The binder covers a surface of the polymerase nucleotidyl transferase domain-containing protein from Sulfolobaceae where aromatic side chains and an exposed strand lie between charged loops.

Target: MRVIYEERMEVLNNIEKYLNEIKSAVLEKDPKAKILLFGSFVRGNFRPDSDIDILIISEEFGDNPHKYAELVNYIRDKIKHYSLFEFHVVTKKTYEEWYRKFIDVYREI

Starting binder, a 93-residue minibinder: SEEREKEIKEATKELIDFLDERRDEAEEKVEEARDSGDEEELEKAEERLEKIEEALEALKEFYRRDLRRNPDRQLSKFFKLLFGVMMLLSALQ

Folding the sequences together gives this model.
């Protein structure tokens, strides 16, 4: 319990570092990808048990379980504390059809 | 809020309806494979159908929840289910 809090506080206290590392890792694999931070973290109602939601819009890696695993494993190799992050990797089509109407507040990183 | 619950319920129903259509198609593929006598294709078609039915059960369970409590948490749960369905359908192509 306390170890989990310490890891979460490390990420939260250094969030910009983690977001930059995630961005760098994603763009290295797909320079055309778009990366959105969304969910409770951006809305300002983040709770102790909340995840930090990351949406990766990529035609190369989106909507494909194998490519998802490849990309997310690469990101996790680059960052030390990754359990707080929830990654969604989708194509632009899936973003437009299913995500966009619910993502009213976001931050492109 | 009550508006957020309505949006999540409507989207969940849309996703259920979408996956119901995929189940109907999968059922047809099972019948086609059975009629052809191709046992390998039949096994694949039956596995595809089973996975779709499991996803539908999870969505229908979520649809029956009282979503008025902690609506942002329920929206997060919806996105997890949505992403899982999208991965499932892509894996089955």
């Amino acid at each position: 319990m306390r170890v989990i809090y310490e890891e979460r506080m490390e990420v939260l206290n250094n969030i910009e570092k983690y977001l930059n590392e995630i961005k760098s890792a994603v763009l290295e694999k797909d320079p055309k990808a778009k990366i959105l931070l969304f969910g409770s973290f951006v809305r300002g109602n983040f709770r102790p048990d909340s995840d930090i939601d990351i949406l990766i819009i990529s035609e190369e890696f989106g909507d494909n379980p194998h490519k998802y695993a490849e990309l997310v494993n690469y990101i996790r190799d680059k960052i030390k504390h990754y359990s707080l992050f929830e990654f969604h990797v989708v194509t632009k089509k899936t973003y437009e059809e299913w995500y966009r109407k619910f993502i009213d507040v976001y931050r492109e990183i | 809020s009550e508006e957020r619950e309505k949006e999540i319920k409507e989207a969940t129903k849309e996703l259920i309806d979408f996956l119901d259509e995929r189940r109907d198609e999968a059922e047809e593929k099972v019948e086609e494979a059975r009629d052809s006598g191709d046992e390998e294709e039949l096994e694949k078609a039956e596995e595809r159908l089973e996975k779709i039915e499991e996803a539908l059960e999870a969505l229908k369970e979520f649809y029956r929840r009282d979503l008025r409590r902690n609506p942002d948490r329920q929206l997060s749960k919806f996105f997890k289910l949505l992403f899982g369905v999208m991965m499932l359908l892509s894996a089955l192509q």

The binder's third helix supplies most of the interface, running from the target's R43 and N45, past F38, Y99 and the H88–V90 strand, to D63 and P65. Its first helix lies against the target's W98 and F102. All structures and binding effects here are computed, and none is measured. Each design makes a few swaps in the binder and is compared with the current lead, initially the starting sequence.

Should F18M/L82Y be considered a gain-of-binding variant?

Prediction: No, it loses a great deal of binding. Binder position 18 makes no steady contact with either side chain. L82, on the third helix, rests against the target's W98 and Y99. Tyrosine keeps both, reaches T94 and hydrogen-bonds to W98, but the binder's M86 loses W98. The larger ring may crowd its neighbour.

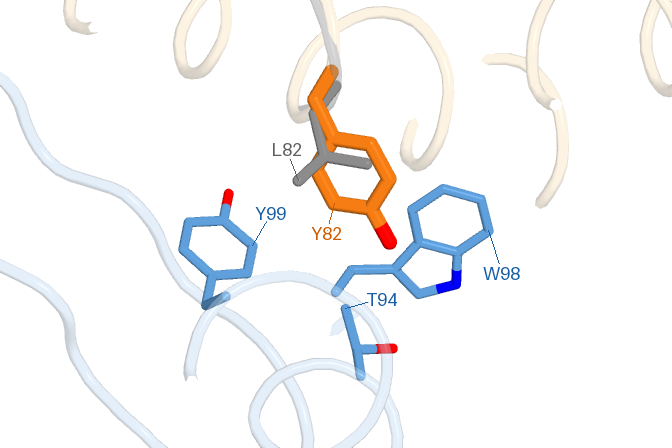
L82Y beside target T94, W98 and Y99, with the old side chain gray, the new one orange and target residues blue. These views use one predicted model apiece and draw its polar contacts as dashes; the discussion ignores those that don't recur across predictions.

What does R4L/E14F/F79K do to complex formation?

Prediction: Complex formation is strongly disfavoured, and no reliable binding arrangement emerges. In the lead, R4 grazes the target's D104, E14 lies on W98, and F79 nestles among F38, Y99 and F102. Putting a charge among those rings is a plausible cause, though the other swaps may contribute.

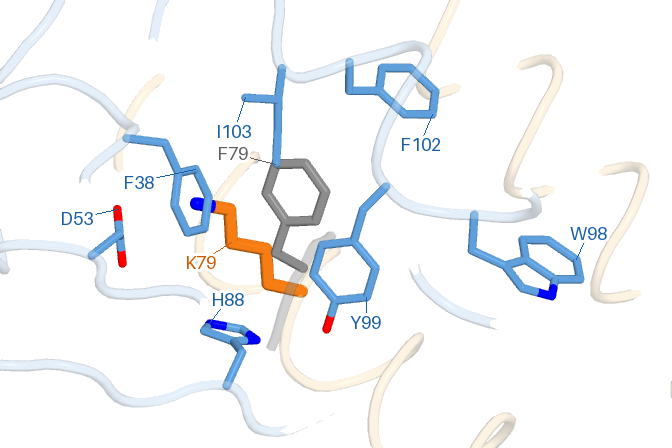
F79K, laid onto the lead's pose, near target F38, Y99 and F102.

Is L15H/S90E something I'd regret ordering, binding-wise?

Prediction: Probably; binding gets worse. Histidine keeps L15's contact with the target's W98. Near the end of the third helix, glutamate gives up S90's hydrogen bond to the target's D63 backbone and brings one acid against another, which may be unfavourable. Binder F79 gains target I103, but A11 loses F102 and L82 loses Y99.

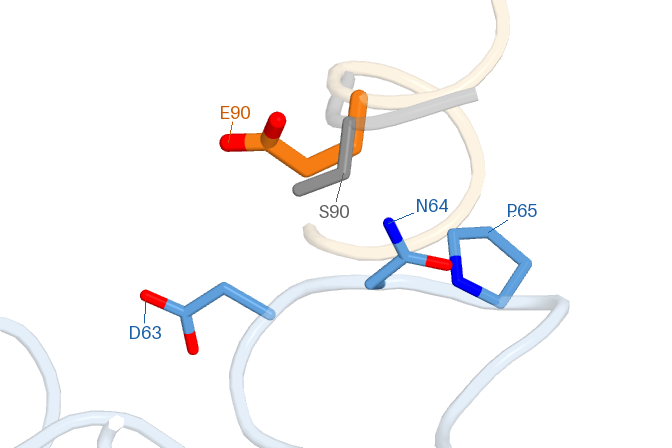
S90E beside target D63, N64 and P65.

True or false: relative to the current lead, D72G/F79L/K80R would favour binding.

Prediction: False; binding is about the same, and the lead stays. Leucine touches the same target rings as F79, and arginine keeps K80's salt bridge to target D51 and contact with E86. Glycine gives up D72's salt bridge to target R43 and hydrogen bond to N45, so those seem either dispensable or offset by the other swaps.

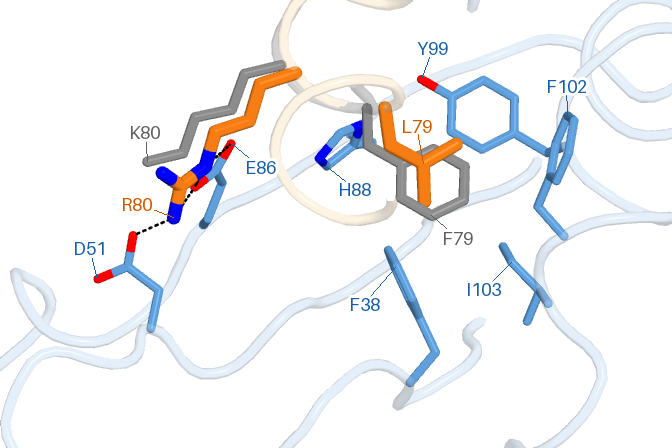
F79L and K80R with target F38, D51, E86, Y99 and F102.

Verdict on E14W/L75R/L82M?

Prediction: Detrimental to binding. W14 still touches the target's W98, and M82 keeps W98 and Y99. The clearer change is at binder position 75, where leucine leaned on target F102 and arginine instead sits close to R43. Repulsion between these positive charges may outweigh new contacts with target I103 and D104.

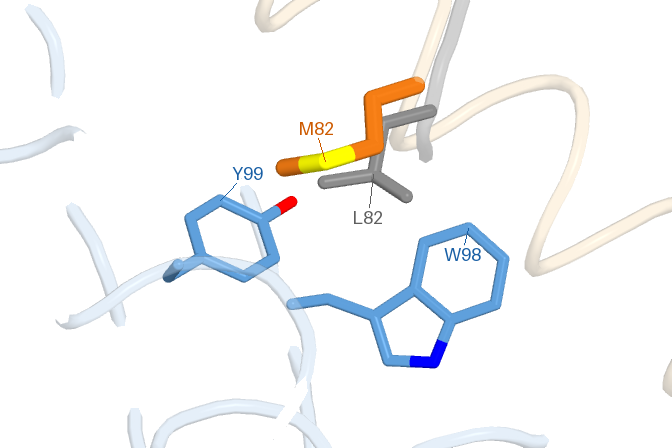
L82M against target W98 and Y99.

Should A11G/D72M/L82W be considered a gain-of-binding variant?

Prediction: No, binding falls sharply, and the binder cannot be placed with confidence. Glycine removes the methyl group that met target F102 and tends to weaken helices. Methionine cannot reproduce D72's polar bonds, and tryptophan may be too bulky for L82's place against target W98 and Y99. These possible costs cannot be separated.

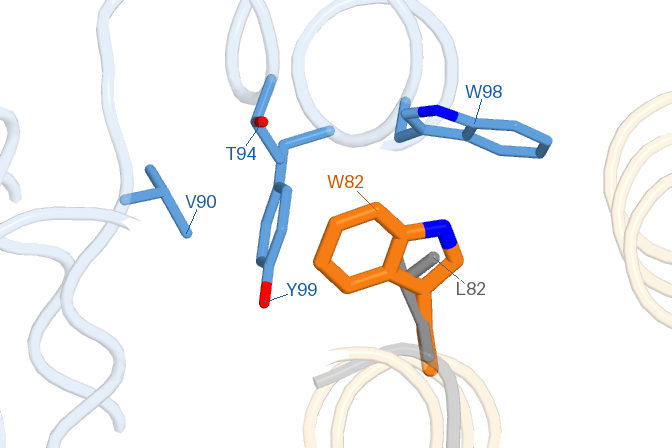
L82W near target V90, T94, W98 and Y99.

How does R4F/F83Y/M86Q affect complex formation?

Prediction: Complex formation is disfavoured. F4 finds the target's F102, and Y83 keeps F83's contacts with target Y68, H88, V89 and V90. However, M86 sat firmly on target T94 and W98, and glutamine only brushes that area. A polar amide may cover it less well than methionine does.

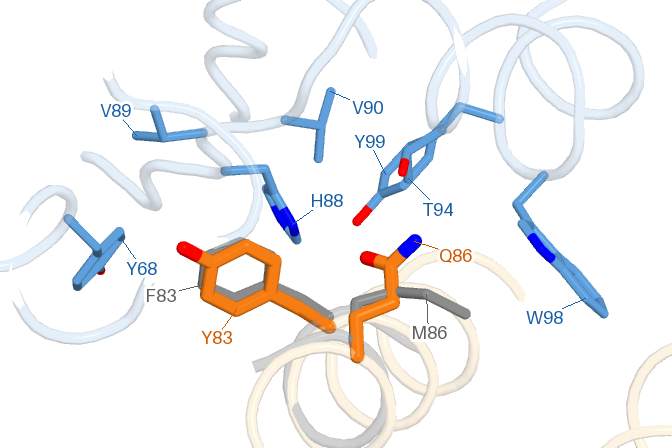
F83Y and M86Q near target Y68, H88, V89, V90, T94 and W98.

Would I regret ordering E7L/L82K/F83M, binding-wise?

Prediction: Probably; binding gets much worse, with no dependable model of the complex. E7 previously lay on the target's F102. Lysine brings a charge to L82's spot beside target W98 and Y99, while methionine removes F83's ring from the target strand. Disturbing these adjacent central positions together may be too much.

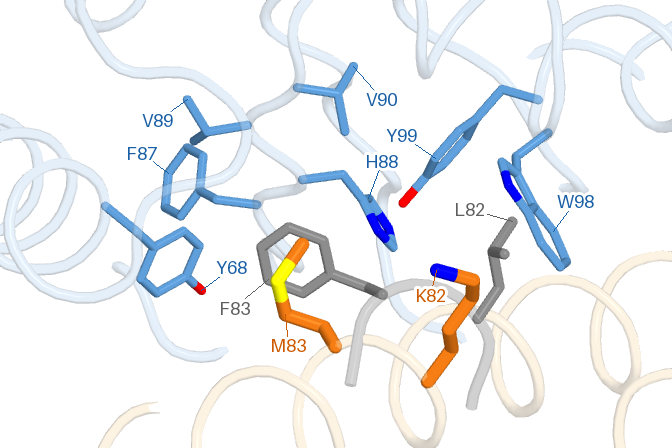
F83M and L82K near target Y68, H88, V89, W98 and Y99.

True or false: relative to the current lead, T12A/L82A/S90E would favour binding.

Prediction: False; it strongly disfavours binding. Binder position 12 stays off the interface. Alanine falls short of target W98 and Y99, E90 loses serine's hold on D63 and P65, and binder F83 slips off H88. New polar bonds to target F102, D53 and E86 apparently cannot replace that fit.

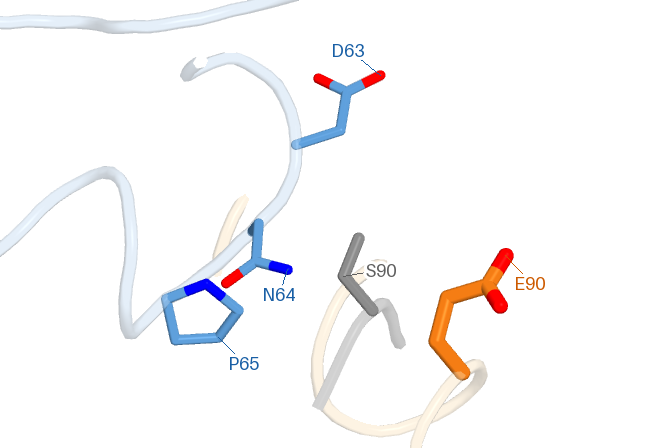
S90E near target D63, N64 and P65.

Verdict on D72W/F79W?

Prediction: Detrimental to binding. W72 merely rests on the target's N45, giving up the hydrogen bond there and the salt bridge to R43. W79 keeps phenylalanine's partners and adds target G39 and I103. Since the D72G design lost the same polar bonds without a net penalty, excess bulk at either position is a reasonable suspect.

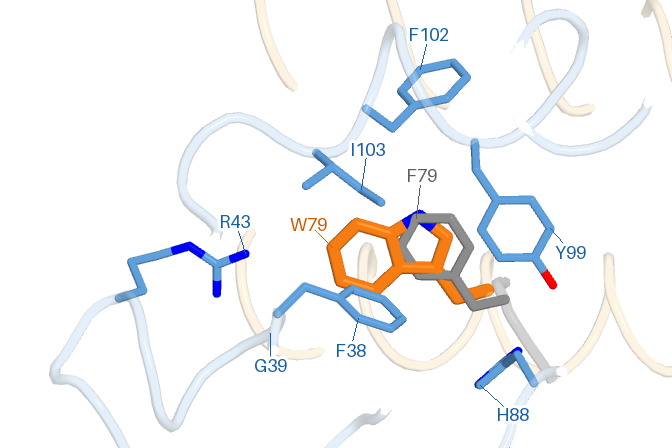
F79W among target F38, G39, Y99, F102 and I103.

Should A11V/S76N/F79Y be considered a gain-of-binding variant?

Prediction: No, it loses binding. Valine extends A11's reach from target F102 to W98 and K101, while N76, like serine, only skims the surface near D53. Y79 keeps target F38 and hydrogen-bonds to the F102 backbone, but no longer nestles against Y99 and F102. Binder L75 also loses F102. Accommodating the hydroxyl may loosen this hydrophobic cluster.

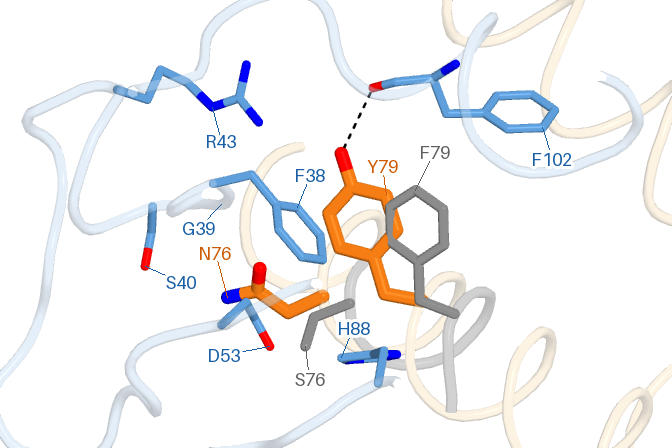
F79Y and S76N near target F38, S40, D53 and F102.

What does R4K/K80R/F83H do to complex formation?

Prediction: Complex formation is favoured, and this design becomes the current lead. K4 remains marginal, and R80 touches target E86, without the D51 salt bridge in this model. H83 stays against target Y68 and H88 and adds a hydrogen bond to the V89 backbone. Binder F79 gains I103, while L75 loses F102 and M87 loses D63. A compact ring that satisfies an exposed strand edge is an appealing explanation, though F83H is never tried alone.

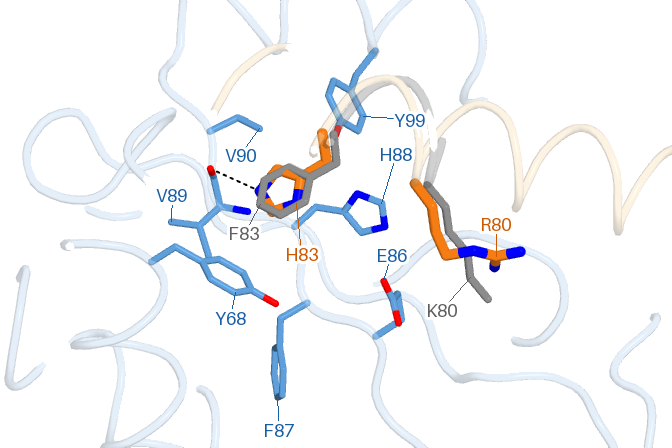
F83H and K80R with target Y68, E86, H88 and V89.

Is I8V/F79W/R80H something I'd regret ordering, binding-wise?

Prediction: Probably; binding gets far worse. V8 keeps isoleucine's contact with target F102, and W79 keeps all of F79's partners. H80 hydrogen-bonds to target E86 but is shorter than arginine and mostly uncharged, which may suit this acidic patch poorly. The contacts alone do not explain so large a drop.

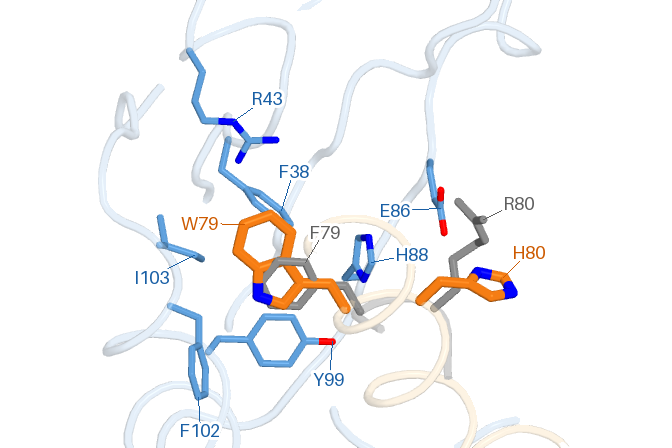
F79W and R80H with target F38, E86, Y99, F102 and I103.

True or false: relative to the current lead, A11S/E14L would favour binding.

Prediction: False; binding is essentially unaffected, so neither swap is kept. On the first helix, serine is small enough to keep A11's contacts with target W98 and F102. Leucine settles on W98, which E14 only grazes in this lead, but the added hydrophobic contact brings no net benefit.

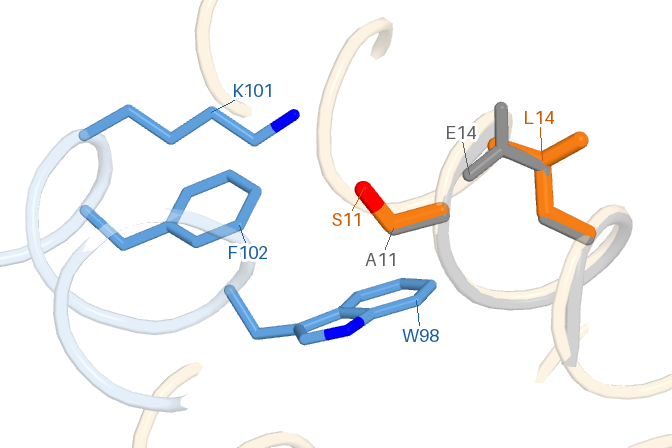
A11S and E14L beside target W98, K101 and F102.

Verdict on L15Y/D72E/M86L?

Prediction: Detrimental to binding. Y15 stays on target W98, E72 preserves the bonds to R43 and N45 and reaches S40, and L86 adds Y99 to T94 and W98. Elsewhere, binder E7 loses F102 and R80 trades E86 for D51. With so much preserved, the contacts offer no clear cause.

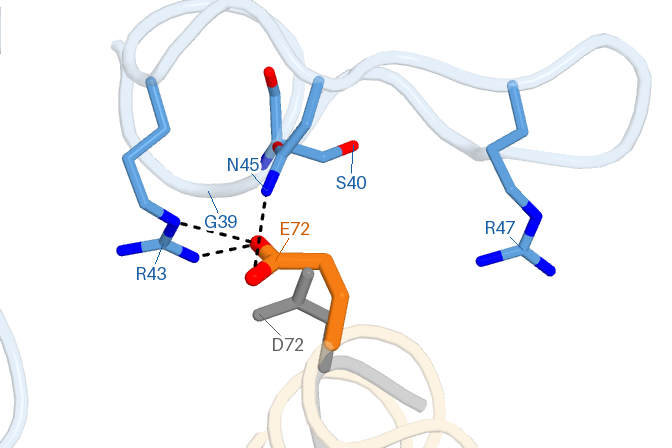
D72E beside target S40, R43 and N45.

Should A11V/E14I/D72P be considered a gain-of-binding variant?

Prediction: No, it loses binding. V11 keeps target W98 and F102, while I14 makes no lasting contact. Proline, at the start of the third helix, touches target N45 but drops D72's hydrogen bond and its salt bridge to R43. As glycine was tolerated here in an earlier design, proline's rigidity or the branched first-helix swaps may also matter.

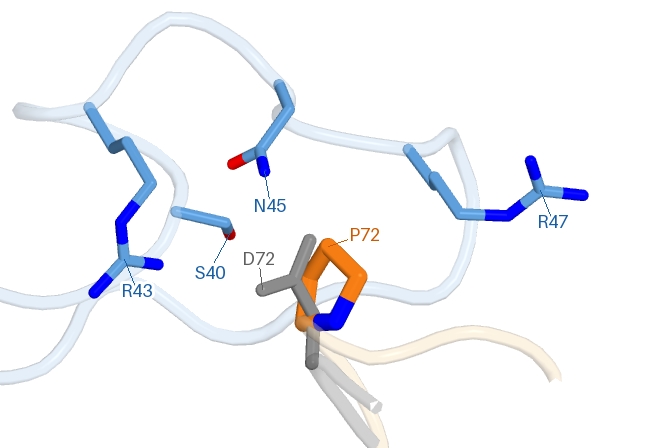
D72P near target R43, N45 and R47.

How does N70D/M86I affect complex formation?

Prediction: Complex formation is favoured, and both swaps are carried into a new lead. N70, in the loop before the third helix, had no steady partner, whereas aspartate forms a salt bridge with the target's R47. Isoleucine keeps M86's contact with target T94 and exchanges W98 for D63, which binder M87 also regains. The new charge pair, a better-seated helix end, or both could be responsible.

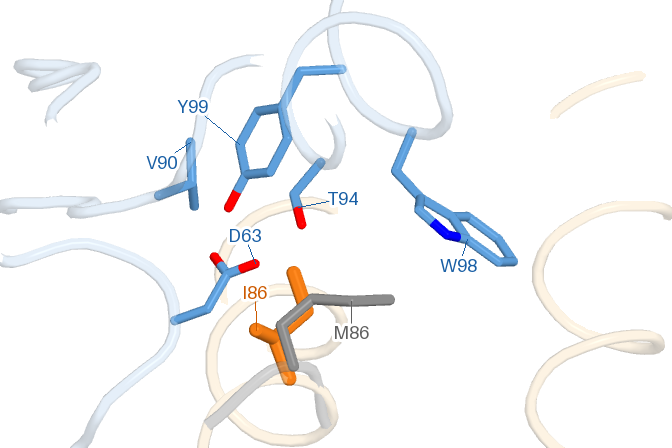
M86I near target D63, T94 and W98.

Would I regret ordering F78S/R80H, binding-wise?

Prediction: Probably; binding gets much worse. Serine still touches target F102 but offers far less surface than F78's ring. H80 hydrogen-bonds to target E86 while losing the salt bridge that R80 makes with D51 in this lead. Binder K4 and A11 gain contacts, but E7 loses target F102 and F79 loses Y99. Both hydrophobic fit and charge pairing seem to suffer.

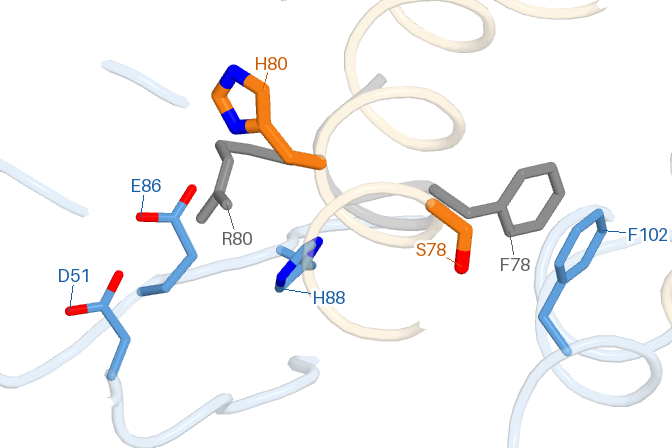
R80H and F78S with target D51, E86, H88 and F102.

True or false: relative to the current lead, L15H/L82V/S90D would favour binding.

Prediction: False; it greatly disfavours binding. H15 still meets target W98, and the shorter V82 keeps W98 and Y99, with binder V85 and I86 now touching W98 too. D90 replaces serine's hydrogen bond to the target's D63 backbone with one to N64 and rests on P65. An acid near D63 may again be costly, as may a poorer fit at 82.

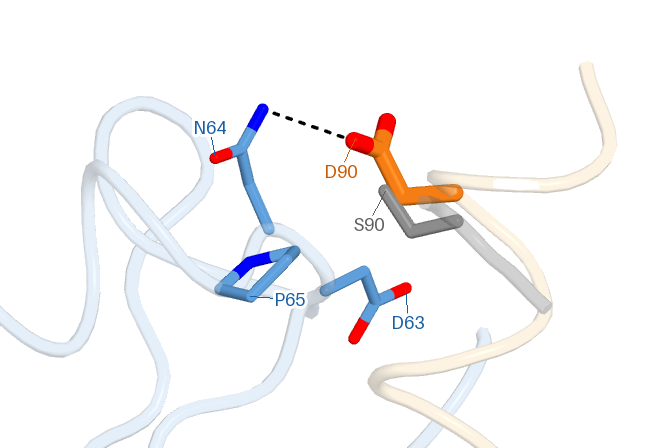
S90D beside target D63, N64 and P65.

The best design overall is the lead carrying R4K/N70D/K80R/F83H/M86I. It is predicted to bind far better than the starting sequence, with a confidently modelled interface.

Final binder: SEEKEKEIKEATKELIDFLDERRDEAEEKVEEARDSGDEEELEKAEERLEKIEEALEALKEFYRRDLRRDPDRQLSKFFRLLHGVIMLLSALQ

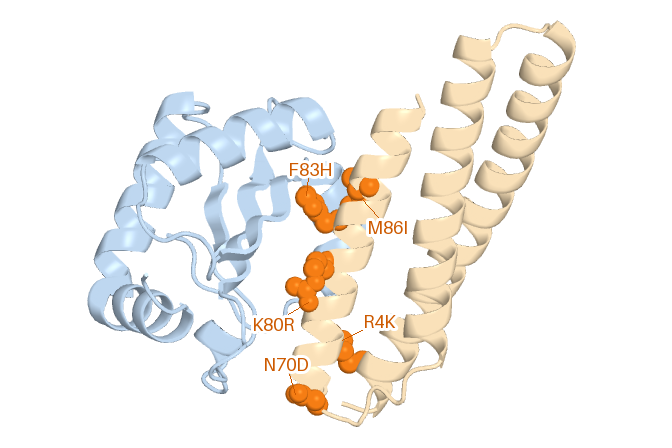
The final complex, with the target pale blue, the binder pale orange and side chains that differ from the start as orange spheres.

What does this target want from a binder? The predictions favour a hydrophobic centre on the third helix, with F78, F79 and L82 covering the target's F38, W98, Y99, F102 and I103, supported by I8, A11 and L15 from the first helix. Leucine appears acceptable at 79, whereas designs with lysine, tyrosine or tryptophan there fare worse. Every design replacing L82 loses predicted binding. Next to this centre, the models favour histidine at 83, bonded to the target's V89 backbone, and a hydrophobic residue such as isoleucine at 86.

Around the edges, they favour complementary charges: binder D70 and D72 facing target R47 and R43, and arginine or lysine at 80 facing D51 and E86. A small serine at 90 suits the target's D63 backbone. They argue against acids at 90, histidine at 80, a positive charge at 75, and bulk added simply to touch more of the target. Because the swaps always come in groups, each preference for a single position remains an inference.